Designing a nanobody against an Aquimarina DUF6973 protein

The target is a DUF6973 domain-containing protein from the bacterium Aquimarina, and the sequence used here may be just one domain of it. The site is a largely helical surface, flanked by loops, that mixes charged, polar and hydrophobic side chains.

Target sequence: MNIWRVIKGLAFKELRRLALLFIRHPLKIYPTFRATKETIAICDRLYDKVHHGHGPANAFRHALWNALIARHAYAITGNAEAAASWVKQFTDLHEELSPNNAIEKAMDLHNNRIGRELFLMNPENSTAAIMELIRSQVAEAVLISKQQDIKKYPNQLICIE

Starting nanobody: QVQLVETGGGLVQAGGSLRLSCAASGNTSYINNMGWYRQAPGKQRELVAAIRIDGETNYADSVQGRFTISRDNAKNAVYLQMNSLTPEDTAVYFCNAEKLSGRSGTELEDYWGQGTQVTVSS

Modelled complex:
């Protein structure tokens, strides 16, 4: 998703929330921007535009996005837990502001958590290693139709399509 | 591959407190969930508390509000603060770690410590 289109579509109150979050965390601006661009570029190369849907490619994008933001933030600050905490705050806000329905948001939050955990479990992994691990996890992503089923798969990526 | 060493068990009077510690060593990459289980004589081993690498916790109902699990990811260590102990808490307490494994990284390997005795006298 193009960050400029997200910004264009937000009301003033929503833009204020994003701005306040970054004002409180100025060292996270650059790594968040770089990781987001990198994630979109990787997803466009592997999946073209399909990753904007709600299938396995979307699960890949959300997990990778969280892992890469955390990795880039970690590279600046040297604190893996702070990096993961930042990513959670930022991507949770993104999902809160999204137009998605409840099951779509729950799916995205779940996949975001998987990505953050993969980073925390080995913070020294390269981008290529993180990407390949997440590709392997996407191959075993679980298709669900009910939101309550998400909790049955705490360690697996999920999709609704 | 992964060794877990528990410390902090012992004898305590009812109403007292203990703090259990467990440190993981060896090949500790990709450990996600860590926690404590307990087994009283004649009973099955049961979950006491668990904590994911991102800090999310899960407690058995019987210990909710009295026990606090915490974790130091840099040290691969997990801790259980046990307050307001009762004789029903008497058990061997086992440290557990779940490691992601396999080609896809979705299989789980469980590792267990030797256990530490906690005895709560009335």
């Amino acid at each position: 998703m193009n960050i400029w289109r997200v910004i264009k579509g937000l009301a003033f109150k929503e833009l204020r929330r994003l701005a306040l979050l970054f004002i409180r965390h100025p060292l996270k601006i650059y790594p968040t921007f770089r990781a987001t661009k990198e994630t979109i570029a990787i997803c466009d190369r592997l999946y073209d535009k399909v990753h904007h849907g709600h299938g396995p490619a979307n699960a890949f994008r959300h997990a990778l996005w969280n892992a890469l933001i955390a990795r880039h933030a970690y590279a600046i600050t040297g604190n893996a837990e702070a990096a993961a905490s930042w990513v959670k705050q930022f991507t949770d806000l993104h999902e809160e502001l999204s137009p998605n329905n409840a099951i779509e948001k729950a799916m995205d939050l779940h996949n975001n958590r998987i990505g953050r955990e993969l980073f925390l479990m080995n913070p020294e992994n390269s981008t290529a290693a993180i990407m390949e691990l997440i590709r392997s996890q996407v191959a075993e992503a679980v298709l669900i139709s009910k939101q309550q089923d998400i909790k049955k798969y705490p360690n697996q990526l999920i999709c609704i399509e | 591959q992964v060794q877990l060493v528990e410390t902090g068990g012992g004898l305590v009077q009812a109403g007292g407190s203990l703090r259990l510690s467990c440190a993981a060593s060896g090949n500790t990459s990709y450990i996600n969930n860590m926690g404590w289980y307990r087994q009283a004589p004649g009973k099955q081993r049961e979950l006491v508390a668990a904590i994911r690498i991102d800090g999310e916790t899960n407690y058995a109902d019987s210990v909710q509000g009295r026990f606090t699990i915490s974790r130091d990811n840099a040290k691969n260590a997990v801790y259980l603060q046990m307050n307001s102990l009762t004789p029903e808490d008497t058990a061997v307490y086992f440290c557990n770690a779940e490691k992601l494994s396999g080609r896809s990284g979705t299989e789980l390997e469980d590792y267990w410590g030797q256990g530490t005795q906690v005895t709560v006298s009335s």

Every structure and binding change described here comes from computation, and none has been measured. Residues are numbered sequentially along each chain, not by an antibody scheme. Each trial alters the best design so far, called the template.

Trial 1. The change is R to T at position 52, in CDR2. R52 forms a salt bridge with target E117 and hydrogen bonds to N155 and the backbone of P154, while lying near the like-charged R113. The swap is predicted to be severely damaging and is dropped. No reliable binding pose emerges, probably because short, uncharged threonine cannot link the target's helix and loop as arginine does.

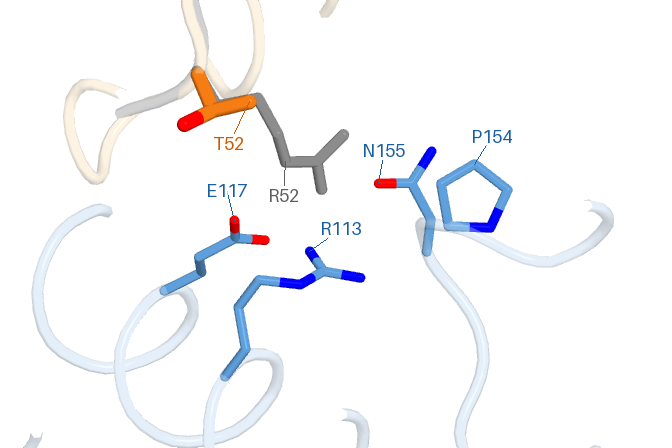
R to T at position 52, overlaid on the template's pose near R113, E117, P154 and N155, with the old side chain gray, the new one orange and target residues blue. Only one of the repeated predictions is pictured each time, with dashes for its possible hydrogen bonds; some don't hold up in repeat predictions, and the text doesn't count them.

Trial 2. Position 54, also in CDR2, goes from D to S. The aspartate rests against target E117, putting two negative charges close together. Serine is predicted to be beneficial and joins the template. It hydrogen bonds to E117, while binder E56 gains a salt bridge with target R113 and binder S104 a backbone hydrogen bond to Q137. Relief of the charge repulsion is the likely reason.

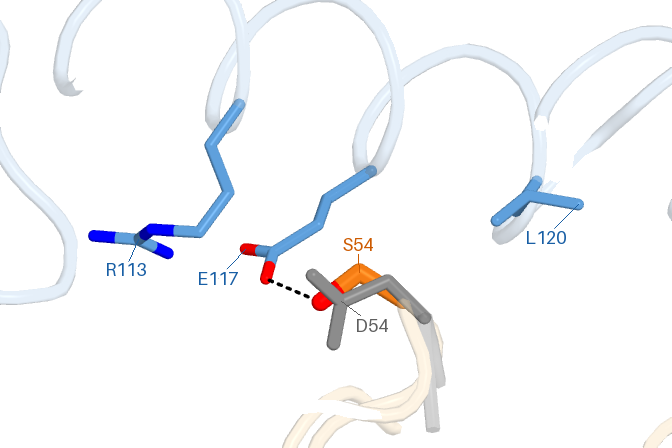
D to S at position 54, with target R113, E117 and L120.

Trial 3. Two changes come together: Y to E at position 30 in CDR1, and T to P at position 106 in CDR3. Y30 lies against target M121 and N122 and hydrogen bonds to N125, while T106 touches E140 and Q156. The pair is predicted to be highly deleterious and is discarded. With no dependable pose, this trial alone cannot divide the blame.

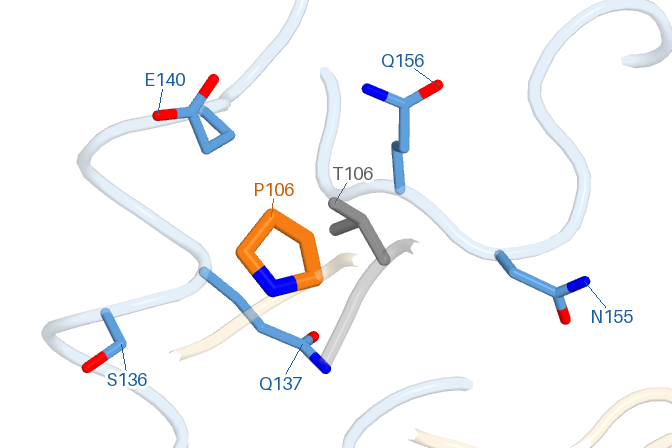
T to P at position 106, with target S136, Q137, E140, N155 and Q156.

Trial 4. Now Y to E at position 30 is made alone, replacing the ring that meets target M121, N122 and N125. This is predicted to be very damaging, so tyrosine stays. Again the pose is uncertain; a carboxylate probably suits the greasy M121 poorly. This change could account for trial 3 by itself, leaving proline at 106 unjudged.

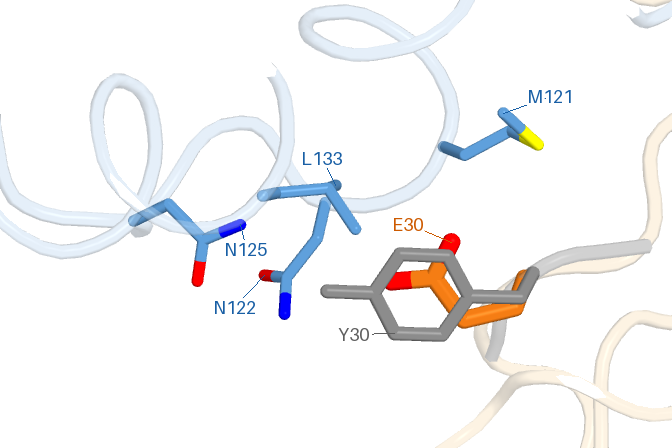
Y to E at position 30, overlaid on the template's pose beside target M121, N122, N125 and L133.

Trial 5. This trial combines E to P at position 56 with R to Y at position 103. E56 holds the salt bridge to target R113, and R103 only grazes S136. Together they are predicted to be strongly deleterious, and neither is kept. No trustworthy complex results. Losing the charge pair or constraining CDR2 with proline could matter, but so could the tyrosine.

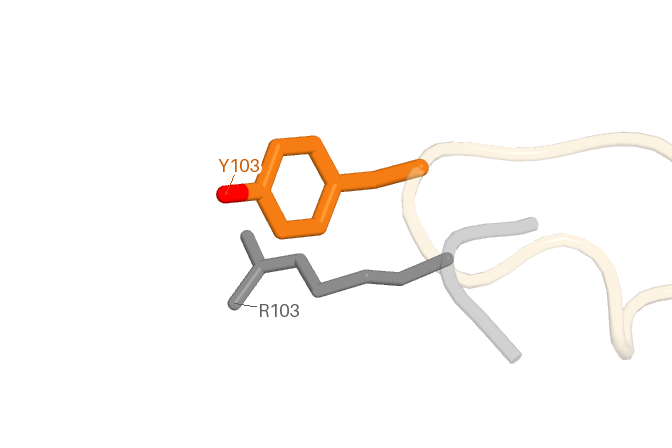
R to Y at position 103, overlaid on the template's pose, with no target residue near enough to draw.

Trial 6. In CDR3, S becomes P at position 104. The serine touches target S136 and E140, and its backbone hydrogen bonds to Q137. Proline is predicted to be tolerated, with no real gain, so the template stands. It keeps the backbone bond and leans on L133 instead, suggesting that the main chain matters more here than the hydroxyl.

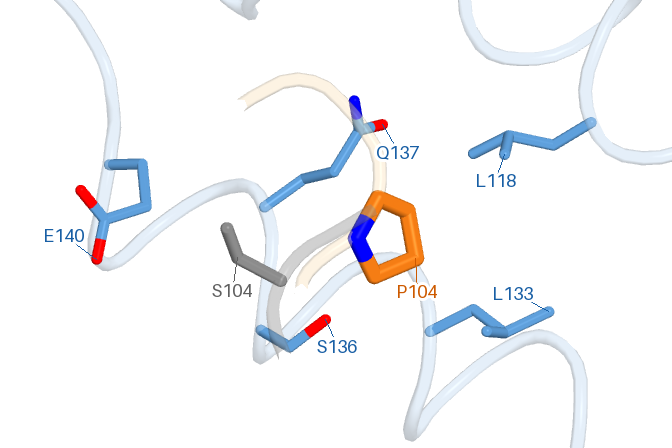
S to P at position 104, with target L118, L133, S136, Q137 and E140.

Trial 7. The change is N to L at position 32, in CDR1, where asparagine hydrogen bonds to target E117 and touches M121. It is predicted to be damaging and is set aside. Leucine contacts E117, M121 and N155, but cannot hydrogen bond through its side chain, and binder S104 loses contact with S136. In this template, the new packing apparently fails to repay those losses.

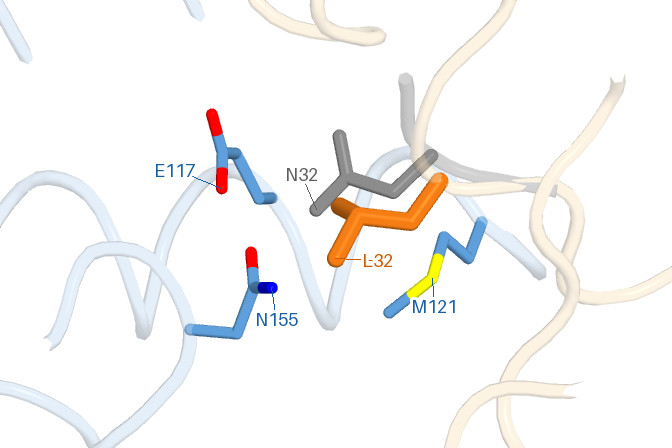
N to L at position 32, with target E117, M121 and N155.

Trial 8. Position 105 in CDR3 goes from G to L. The glycine just brushes target Q137. Leucine is predicted to be strongly advantageous and is carried forward. It settles against target L133, although binder R52 loses some packing on E117. The gain plausibly comes from covering hydrophobic surface that glycine, having no side chain, leaves open.

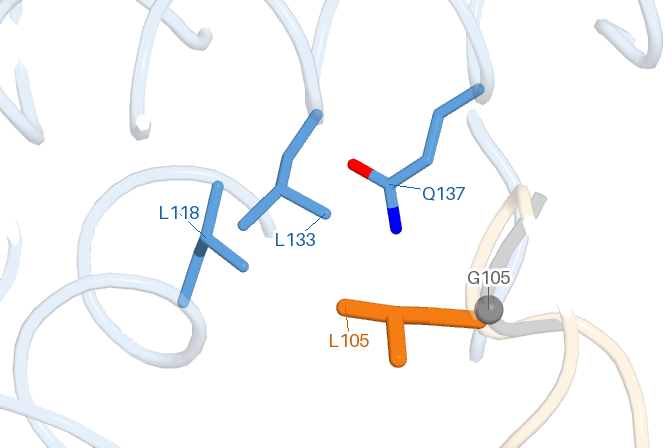
G to L at position 105, with target L118, L133 and Q137.

Trial 9. Next is Y to M at position 30. In this template, tyrosine touches target M121, N122 and L133 and hydrogen bonds to N122 and N125. The change is predicted to be neutral, and tyrosine remains. Methionine nestles against M121, with a hydrogen bond between the two backbones, while binder L105 loses contact with L133. A flexible nonpolar chain seems able to substitute, so the tyrosine's side-chain hydrogen bonds look dispensable.

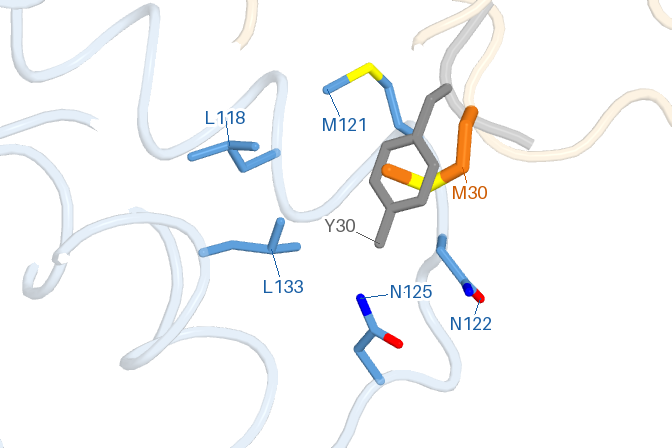
Y to M at position 30, with target L118, M121, N122, N125 and L133.

Trial 10. Here S becomes G at position 54, removing the hydroxyl that hydrogen bonds to target E117. Glycine is predicted to be tolerated but no better, so serine stays. It makes only a glancing contact with L120. This suggests that trial 2 owed more to removing aspartate than to adding a hydrogen bond.

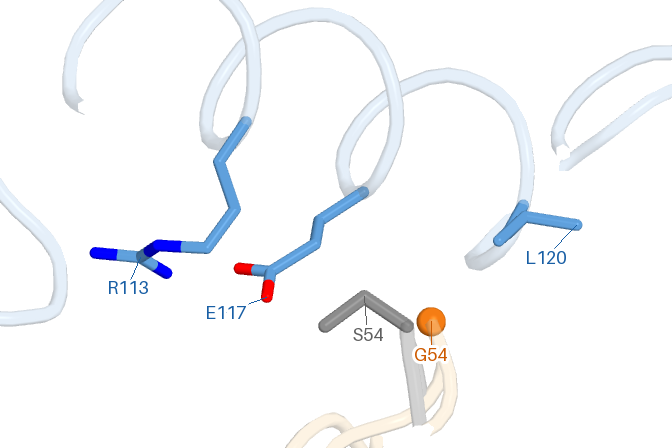
S to G at position 54, with target R113, E117 and L120.

Trial 11. Position 30 goes from Y to I, replacing the side chain that spans target M121, N122, N125 and L133. Isoleucine is predicted to be deleterious and is not adopted. It touches only M121, and despite some new CDR3 contacts, binder L100 loses M121 and N155. Given methionine's result, hydrophobicity alone seems insufficient; the shorter, branched shape may fit less well.

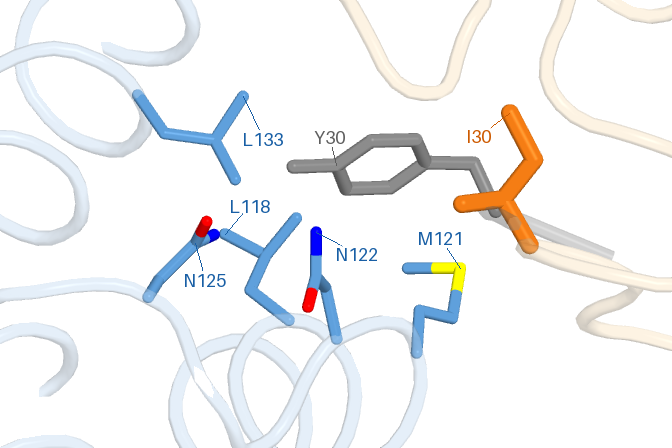
Y to I at position 30, with target L118, M121, N122, N125 and L133.

Trial 12. The change is S to F at position 54, where serine sits against target E117 and hydrogen bonds to it. The prediction is that this is damaging, and the template is unchanged. The ring reaches target A84, S85, K88 and L120, but binder R52 loses packing on P154 and binder E56 lies near the like-charged E117. Both shifts also occur with glycine, so they do not explain the drop. Bulk itself may be the problem.

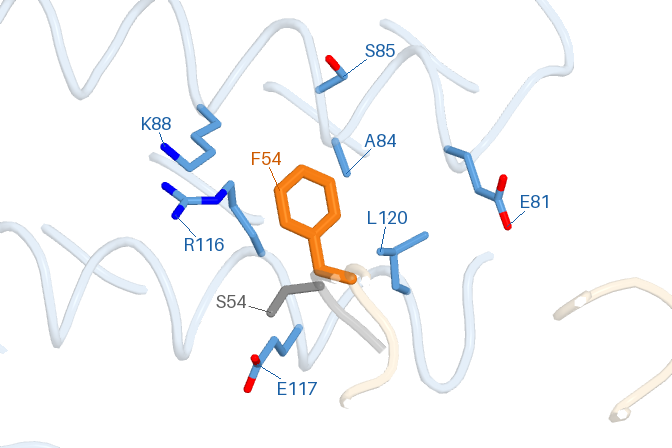
S to F at position 54, with target E81, A84, S85, K88, R116, E117 and L120.

Trial 13. At position 56, E becomes H. In this template the glutamate lies against target R113. Histidine is predicted to be deleterious, so glutamate is retained. The new side chain finds no lasting target contact, probably because it lacks a negative charge to attract the arginine.

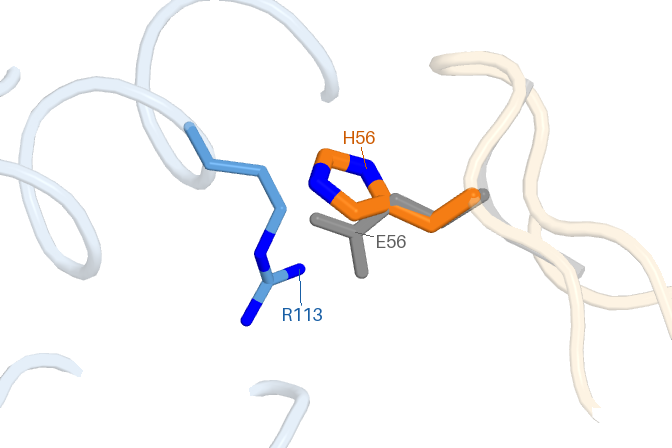
E to H at position 56, with target R113.

Trial 14. Two CDR1 changes are paired: T to I at position 28 and N to L at position 32. T28 has no stable target contact, while N32 hydrogen bonds to target E117 and touches M121. The combination is predicted to be advantageous, and both enter the template. I28 also stays off the target, and L32 rests on E117 and M121. In CDR3, R103 gains a backbone hydrogen bond to Q137 and L105 reaches L118, while L100 loses M121 and N155. The contacts do not explain the contrast with trial 7. I28, the L105 acquired since then, or both may alter how L32 fits, so neither change earns the credit alone.

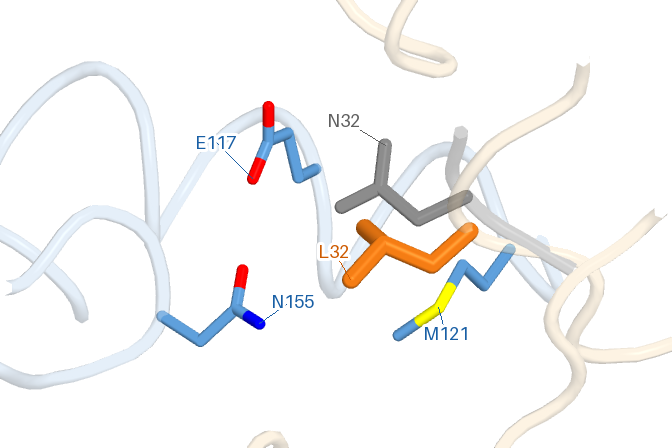
N to L at position 32, with target E117, M121 and N155.

Trial 15. This trial pairs Y to Q at position 30 with L to Q at position 32. Y30 touches target M121 and N122 and hydrogen bonds to N122, N125 and the M121 backbone; L32 contacts E117 and M121. The pair is predicted to be severely damaging and is dropped. Q30 keeps only the backbone bond, while Q32 touches M121 and hydrogen bonds to N155. Less nonpolar cover around M121 is a plausible cause, though the two effects cannot be separated.

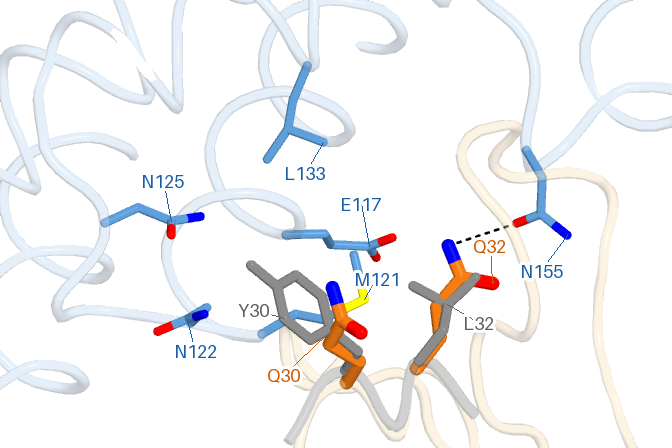
Y to Q at position 30 and L to Q at position 32, with target E117, M121, N122, N125, L133 and N155.

The best design is the one from trial 14, carrying T to I at position 28, N to L at 32, D to S at 54 and G to L at 105. It is predicted to bind far better than the starting nanobody, and its interface is modelled with confidence.

Final sequence: QVQLVETGGGLVQAGGSLRLSCAASGNISYILNMGWYRQAPGKQRELVAAIRISGETNYADSVQGRFTISRDNAKNAVYLQMNSLTPEDTAVYFCNAEKLSGRSLTELEDYWGQGTQVTVSS

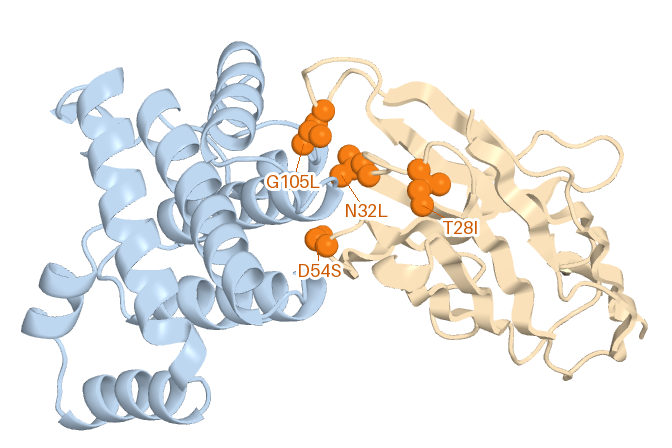
The final complex, with the target pale blue, the nanobody pale orange and the changed side chains as orange spheres.

So what does this target want? The predictions favor nonpolar cover for the patch around its M121, L118 and L133. That means leucine at binder position 105, and tyrosine or methionine at 30. Leucine at 32 is favored only in the design that also carries I28 and L105. Binder I53 adds packing on E117, L120 and M121, and framework N73 hydrogen bonds to E81, though neither was varied.

At the target's charged pair, the predictions favor arginine at binder position 52 to meet E117 and the P154–N155 loop, glutamate at 56 to meet R113, and a small, uncharged residue at 54. CDR3 adds hydrogen bonds to S136, Q137 and E140, and position 104 has room for proline. They disfavor threonine at 52, aspartate or phenylalanine at 54, histidine at 56, glutamate or isoleucine at 30, and glutamines at 30 and 32 together.